Student: How does a binder hold on to a surface where greasy side chains lie among acidic ones? It has to cover the first kind without stranding the charges of the second.

Tutor: That is the problem at this site on a BrnT family toxin from Pseudomonadota. Its strands present valine, isoleucine, proline and phenylalanine, while the surrounding loops carry several aspartates and glutamates. Every structure and outcome we discuss is a computed prediction, and none is a laboratory measurement.

Student: The target sequence is: MLIDFDPAKDRVNQAKHGISLAAAESFEWDCAVIDPDTRFEYAEERFQGLGLIGNRVHMVVFTVRGDSIRIISLRKANKREEKRYADQT

The starting binder, a nanobody, is: DVQLVESGGGLVQAGGSLRLSCAASGFNIGDYDMYWGRQAPGKGREWVSGIERYTDNAAYASSVKGRFTISRDNAKNTLYLQMNNLKPEDTALYYCAKLDVRGRARIYWGQGTQVTVSS

Structure prediction before any mutation:
């Protein structure tokens, strides 16, 4: 899986969530619960993914560019999101 | 090769209904998350609805929830969007999409079908 991200967004994500966007390299895409991000009209279509990094469920917001995934944000899942992931897998 | 072909668009009066179809080939539609998006003239693209593989759990944009229903028929390899109580703001090019995140990330688009809602 090819991953990229904007370094400026990576700095914001680290400041806000304590996690580098580079951690998405270890995100388990094959088992992820993926929904369309319908919150806003975007220049690019966005998705929300719930999946594992190690033994913790994470929420990733991403777009698809050609054959790579562009990571927009990454954080640990909250309690409700963890339940959604467990119920779907 | 993956191919998505939308149909069922047209001109309809406000309050009317249309059913869009997305005929898929090159893959089994039930094995993938599938999506409907739209693009109005002079606006960006937005997702309208999605349906999960295997479970058929559906998601909707707030602007269409309660009016639109996504579904699929795996035997016909076809995705549907039932659109009821159409409004002029629903006027857009509607397209279906397939997201593949297994191995190499890819998103596949159909050509779109035009929906025009007159007041």
């Amino acid at each position: 899986m090819l991953i990229d991200f904007d370094p400026a967004k990576d700095r914001v994500n680290q400041a806000k969530h304590g996690i580098s966007l580079a951690a998405a390299e270890s995100f388990e895409w094959d088992c992820a619960v993926i929904d369309p991000d319908t919150r806003f009209e975007y220049a690019e279509e966005r998705f929300q993914g719930l999946g594992l990094i190690g033994n913790r469920v994470h929420m990733v917001v991403f777009t698809v560019r050609g054959d790579s995934i562009r990571i927009i944000s990454l954080r640990k899942a909250n309690k409700r999101e963890e339940k959604r992931y467990a119920d779907q897998t | 090769d993956v191919q998505l072909v939308e149909s069922g668009g047209g001109l309809v009066q406000a309050g009317g209904s249309l059913r869009l179809s997305c005929a898929a080939s090159g893959f089994n539609i039930g094995d993938y998350d599938m999506y409907w998006g739209r693009q109005a003239p002079g606006k960006g693209r937005e997702w309208v609805s999605g349906i999960e593989r295997y479970t058929d759990n559906a998601a909707y944009a707030s602007s269409v929830k309660g009016r639109f229903t996504i579904s699929r028929d795996n035997a016909k390899n076809t995705l549907y969007l039932q659109m009821n109580n159409l409004k002029p703001e629903d006027t857009a090019l509607y397209y279906c999409a397939k997201l593949d995140v297994r191995g190499r990330a890819r998103i596949y688009w159909g050509q779109g079908t035009q929906v025009t809602v007159s007041s």

How do they meet?

Tutor: We number sequentially along each chain, with no antibody scheme. Binder Y35 in CDR1 and W47 in the framework rest on target P36 and F47. From CDR3, L99 and I107 also reach target F47. Binder R45 and R104 form salt bridges with target E45 and D67, respectively. Each round alters the working design, meaning the best so far, and is judged against it.

Student: Where does Y35I belong: stronger binder, weaker binder, or no change?

Tutor: Weaker, by prediction. The tyrosine lies against target P36 and F47, and with isoleucine the binder has no reliably modelled placement. A short, branched side chain may be unable to cover those rings as an aromatic one does. The starting sequence remains the working design.

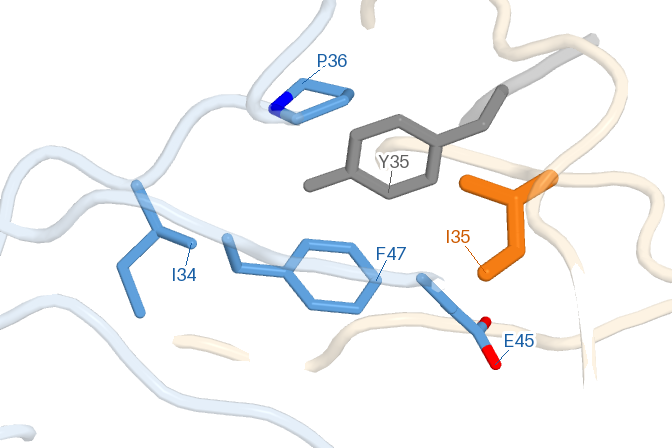
Y35I beside target I34, P36, E45 and F47, with the old side chain gray, the new one orange and target residues blue. These views use one predicted model apiece and draw its polar contacts as dashes; some don't hold up in repeat predictions, and the text doesn't count them.

Student: How do N57S and A105R together affect the thermodynamic favourability of binding?

Tutor: It is predicted to go down, so neither is kept. Binder N57 in CDR2 only grazes target Q88, while A105 in CDR3 sits against target M1 and I69. The variant's position on the target is uncertain. A long, charged arginine may fit poorly on that nonpolar surface, but this round cannot separate the two changes.

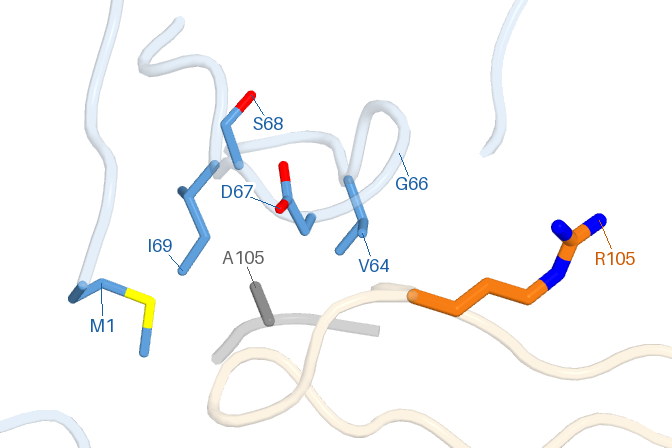
A105R, with the variant laid onto the earlier design's pose, near target M1, V64, G66, D67, S68 and I69.

Student: If V101L were built, would it beat the working design at binding?

Tutor: Most likely yes, according to the prediction. This CDR3 residue touches target I34 both before and after, and binder L99 loses its contact with target F62. Leucine's longer reach may suit the hydrophobic surroundings, though the contacts do not explain the gain. V101L is carried forward.

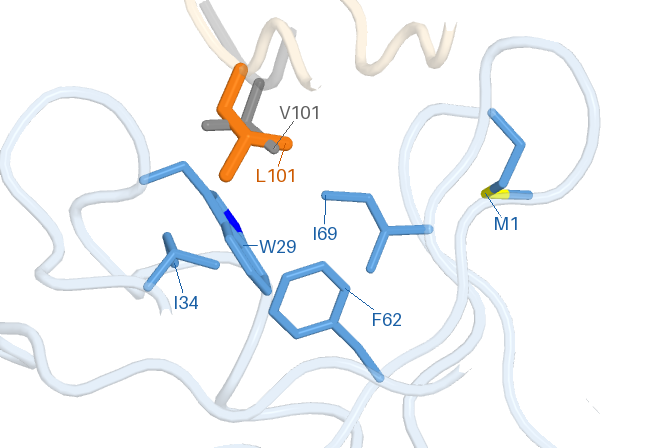
V101L among target M1, W29, I34, F62 and I69.

Student: Could E52N with T55S weaken the interaction?

Tutor: Unlikely; the pair is predicted to strengthen it, and both join the working design. In CDR2, E52 makes a salt bridge with target R84 but also sits near the negative charge of target D35. Neutral N52 gives up the bridge, avoids the repulsion and hydrogen bonds to target Q88. Binder position 55 just brushes Q88 either way.

Elsewhere, binder Y54 gains a hydrogen bond to the target's C31 backbone and contact with its V33, although binder E46 comes near the like charge of target E41. Relief of the repulsion at D35 is a plausible reason, but neither change is tested alone.

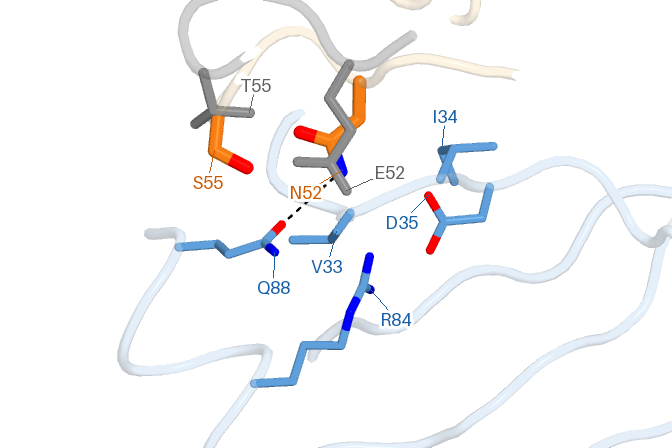
E52N and T55S with target V33, I34, D35, R84 and Q88.

Student: What binding outcome is expected for L99Q, relative to the working design?

Tutor: Binding is expected to be greatly impaired. Binder L99 nestles against target I34 and F47, and with glutamine no dependable complex emerges. Glutamine is similar in size, so the likely trouble is a polar amide facing side chains that offer it no hydrogen bonds. Leucine stays.

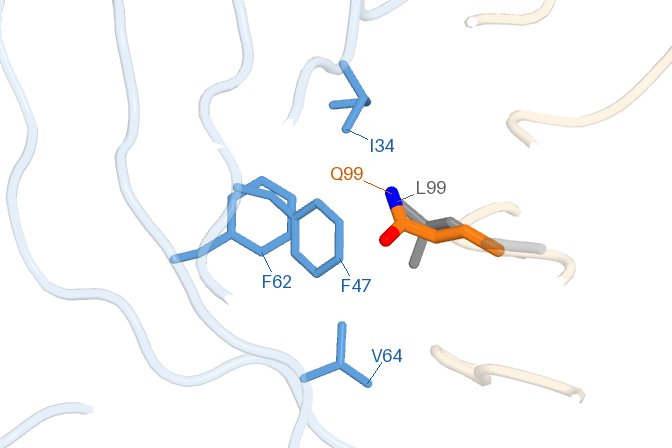
L99Q facing target I34, F47, F62 and V64.

Student: Would N52W be a gain or a loss for binding?

Tutor: A predicted loss. In place of asparagine's hydrogen bond to target Q88, tryptophan spreads over target V33, D35, R84 and Q88, and hydrogen bonds to D35 and the I34 backbone. Binder R53 gains a bond to the target's A32 backbone, but binder Y54 loses its bond to C31 and its packing on V33. The large ring may win its contacts at a neighbour's expense, so a busier interface need not be a better one. N52 is retained.

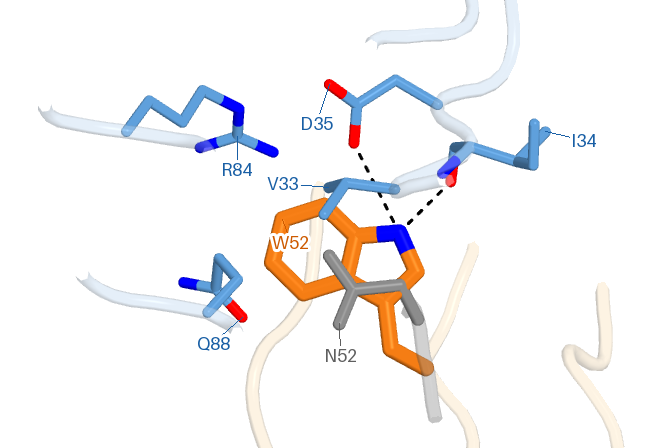
N52W alongside target V33, I34, D35, R84 and Q88.

Student: Does L99A sort as a stronger binder, a weaker one, or no change?

Tutor: A far weaker one in the prediction, and it is dropped. The variant cannot be placed on the target with any certainty. Alanine is nonpolar, but its methyl group presumably cannot reach target I34 and F47 as leucine does, which suggests that size matters here too.

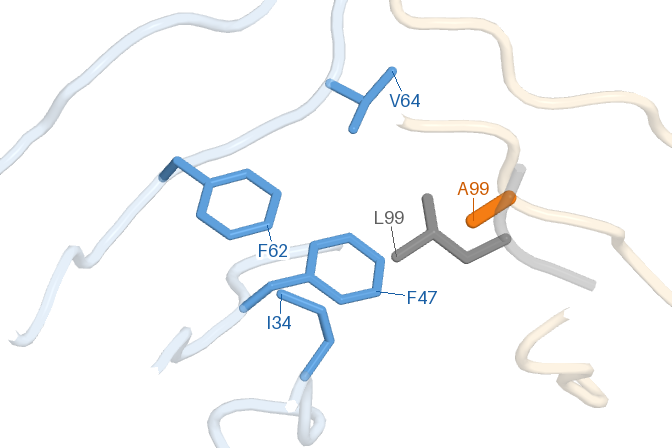
L99A opposite target I34, F47, F62 and V64.

Student: What does Y54F do to the favourability of binding?

Tutor: The computed favourability is about the same. In CDR2, Y54 hydrogen bonds to the target's C31 backbone and leans on its V33, Q88 and T89. Phenylalanine, lacking the hydroxyl, simply rests on C31. The tyrosine's hydrogen bond therefore seems dispensable, but with no improvement the working design keeps Y54.

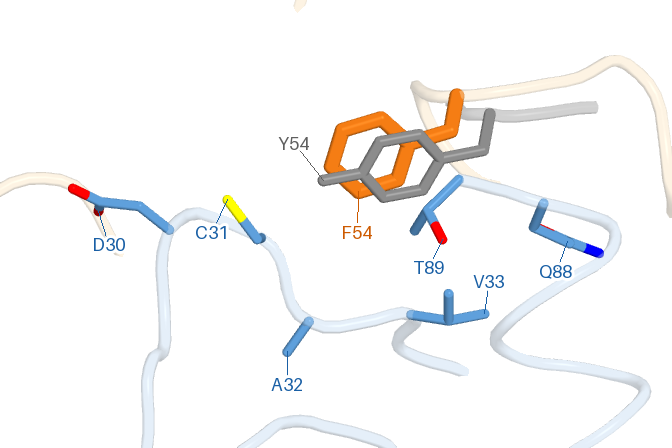
Y54F near target D30, C31, A32, V33, Q88 and T89.

Student: Suppose R53F were made. Would it outdo the working design?

Tutor: Probably not; it is predicted to fall short. Binder R53 hydrogen bonds to the backbone of target D30, whereas phenylalanine finds no lasting partner. Binder N52 also loses its bond to target Q88, and binder Y54 its bond to target C31 and contact with V33. The arginine may help hold this stretch of CDR2 in position, and it stays.

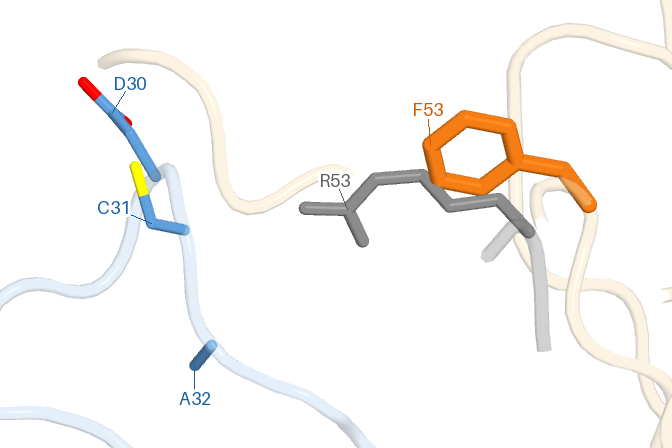
R53F beside target D30, C31 and A32.

Student: Might L99W weaken the interaction?

Tutor: Yes, the predicted weakening is large, and L99 remains. Leucine fits against target I34 and F47, while the tryptophan variant yields no trustworthy arrangement. The indole is probably too bulky. Taken with glutamine and alanine, this suggests a space suited to a medium-sized hydrophobic side chain.

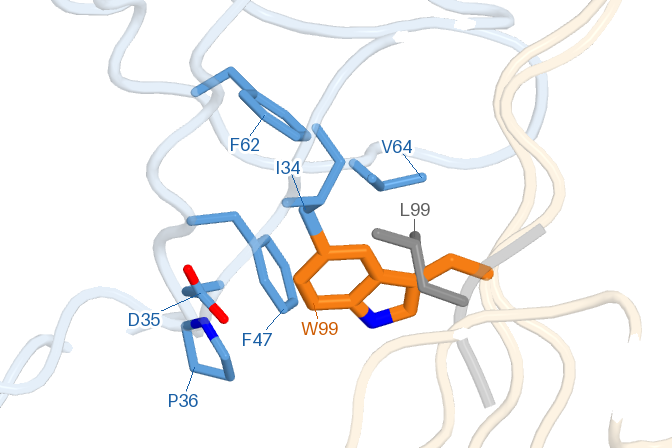
L99W with target I34, D35, P36, F47, F62 and V64.

Student: Give me the expected outcome of G50H with A59V.

Tutor: Binding is expected to be impaired, so both are left behind. In CDR2, G50 hardly meets target P36, while histidine lies against target D35 and P36 and hydrogen bonds to the I34 backbone. But binder A59 rests on P36, and valine there only skims D35. Binder Y54 also loses target V33. Two larger side chains may crowd this strand, though either could be responsible.

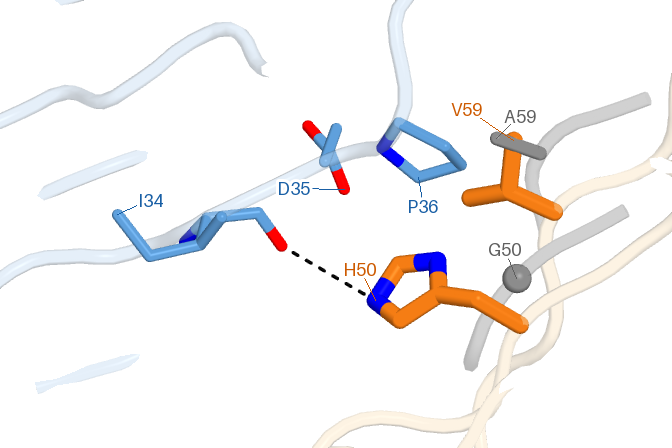
G50H and A59V along target I34, D35 and P36.

Student: Is R106L with I107F a gain or a loss?

Tutor: A loss, as modelled, and neither is adopted. In CDR3, R106 has only a glancing contact with target V64, and leucine makes none that persists. Binder position 107 covers target F47 and V64 with either side chain. Binder L101 picks up target M1, but binder A61 loses target T38 and binder A105 loses target V64. The pair may shift how the binder sits.

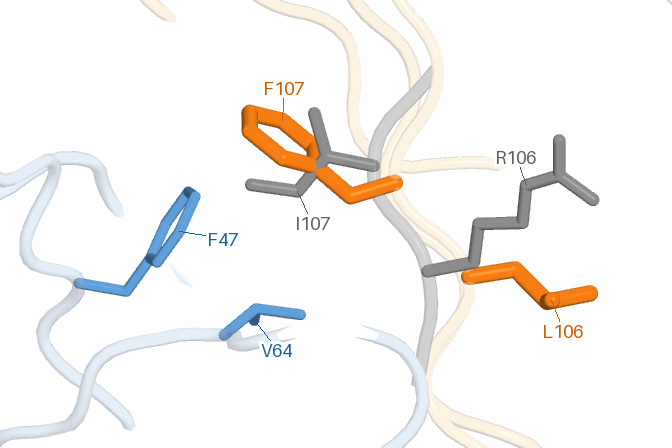
I107F and R106L near target F47 and V64.

Student: Which bin does Y54I fall into: stronger, weaker, or unchanged?

Tutor: Stronger, by prediction, so it enters the working design. Isoleucine gives up tyrosine's backbone hydrogen bond and its contacts with target Q88 and T89, and settles against target C31 and V33. Binder S55 and N57 now press on Q88 and binder A59 on target D35, while binder L101 loses target I34. A more compact hydrophobic residue may let the rest of CDR2 draw closer than either aromatic ring allows.

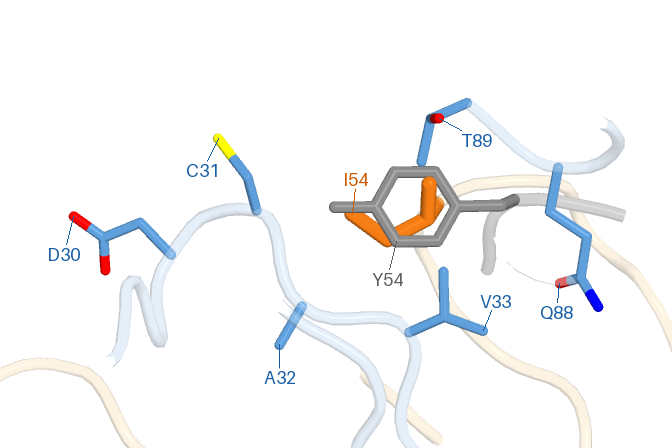
Y54I among target D30, C31, A32, V33, Q88 and T89.

Student: How does the favourability of binding respond to R106Y?

Tutor: It goes down in the prediction, so R106 stays. Arginine grazes target V64, tyrosine grazes V64 and G66, and binder I54 gains contact with target T89. Those contacts do not account for the decline. Losing a positive charge near an acidic site could matter, but that is conjecture.

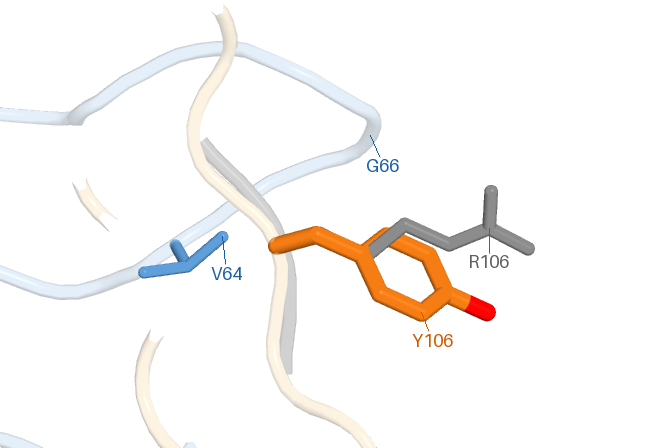
R106Y beside target V64 and G66.

Student: Would a Y35M variant bind better than the working design?

Tutor: Probably not; it is predicted to fall far short. Tyrosine covers target P36 and F47, while methionine leaves the binding geometry unresolved. Methionine and isoleucine are both hydrophobic, so greasiness alone seems insufficient, and the flat ring may be what counts. Y35 is kept.

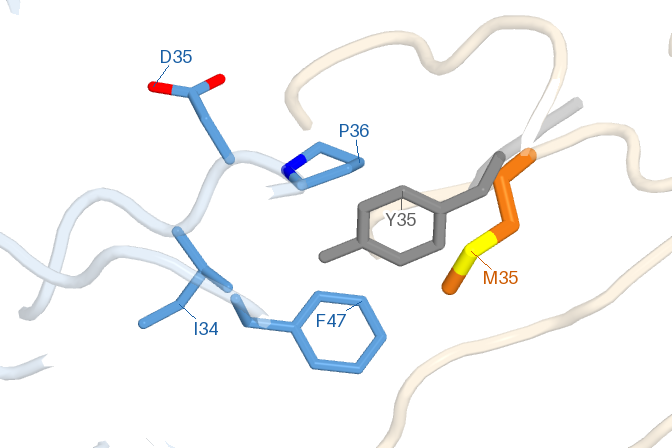
Y35M with target I34, D35, P36 and F47.

Student: Could N57S combined with R106Y weaken binding?

Tutor: Yes, it is predicted to, and the working design stands. Binder N57 lies against target Q88, and serine trades that packing for a hydrogen bond. Binder Y106 again only skirts target V64 and G66. Since R106Y is unfavourable alone, we can say that N57S does not rescue it, but not that serine is harmful itself.

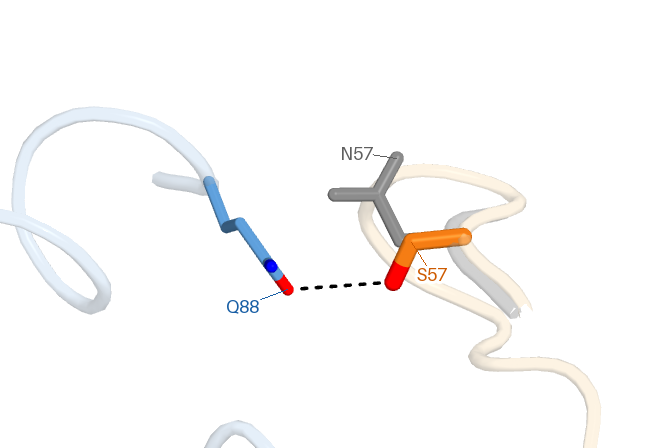
N57S next to target Q88.

Student: Which design comes out best overall?

Tutor: The one carrying E52N, Y54I, T55S and V101L. It is predicted to bind far better than the starting design, and its interface is modelled with confidence. Its sequence is: DVQLVESGGGLVQAGGSLRLSCAASGFNIGDYDMYWGRQAPGKGREWVSGINRISDNAAYASSVKGRFTISRDNAKNTLYLQMNNLKPEDTALYYCAKLDLRGRARIYWGQGTQVTVSS

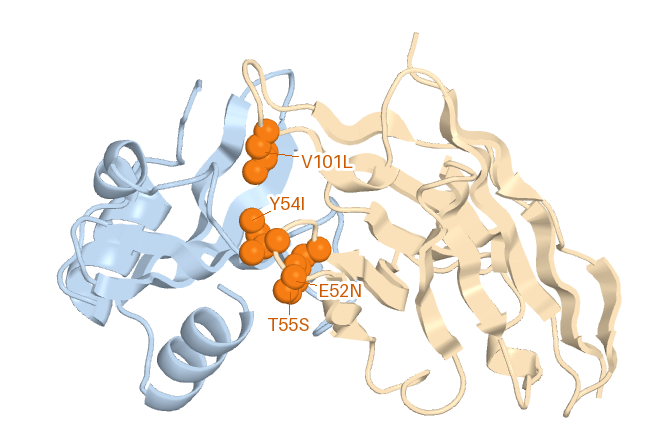
The whole final complex, with the target pale blue, the binder pale orange and the side chains that differ from the start as orange spheres.

Student: So what does this target want from a binder?

Tutor: The predictions favor closely fitted hydrophobic cover for the target's strands. Binder Y35 on target P36 and F47, and binder L99 on target I34, F47 and F62, are the most sensitive positions tried: keep tyrosine at the first and leucine at the second. Binder W47 and I107 add to the cover of F47. Leucine is preferred over valine at binder 101, where it ends up against target W29, F62 and I69, and the binder's small A105 fits against target V64, S68 and I69.

Around that centre, they favor matched polar partners. Binder R45 and R104 pair with target E45 and D67, although neither is varied. In CDR2, R53 bonds to the backbone of target W29 and D30, neutral N52, S55 and N57 gather around target Q88, and compact I54 covers target C31 and V33.

They argue against polar, tiny or oversized residues at binder 99, aliphatic replacements at 35, tryptophan at 52, and exchanging the arginines at 53 or 106 for aromatics. Be wary of added bulk that makes new contacts while costing its neighbours theirs.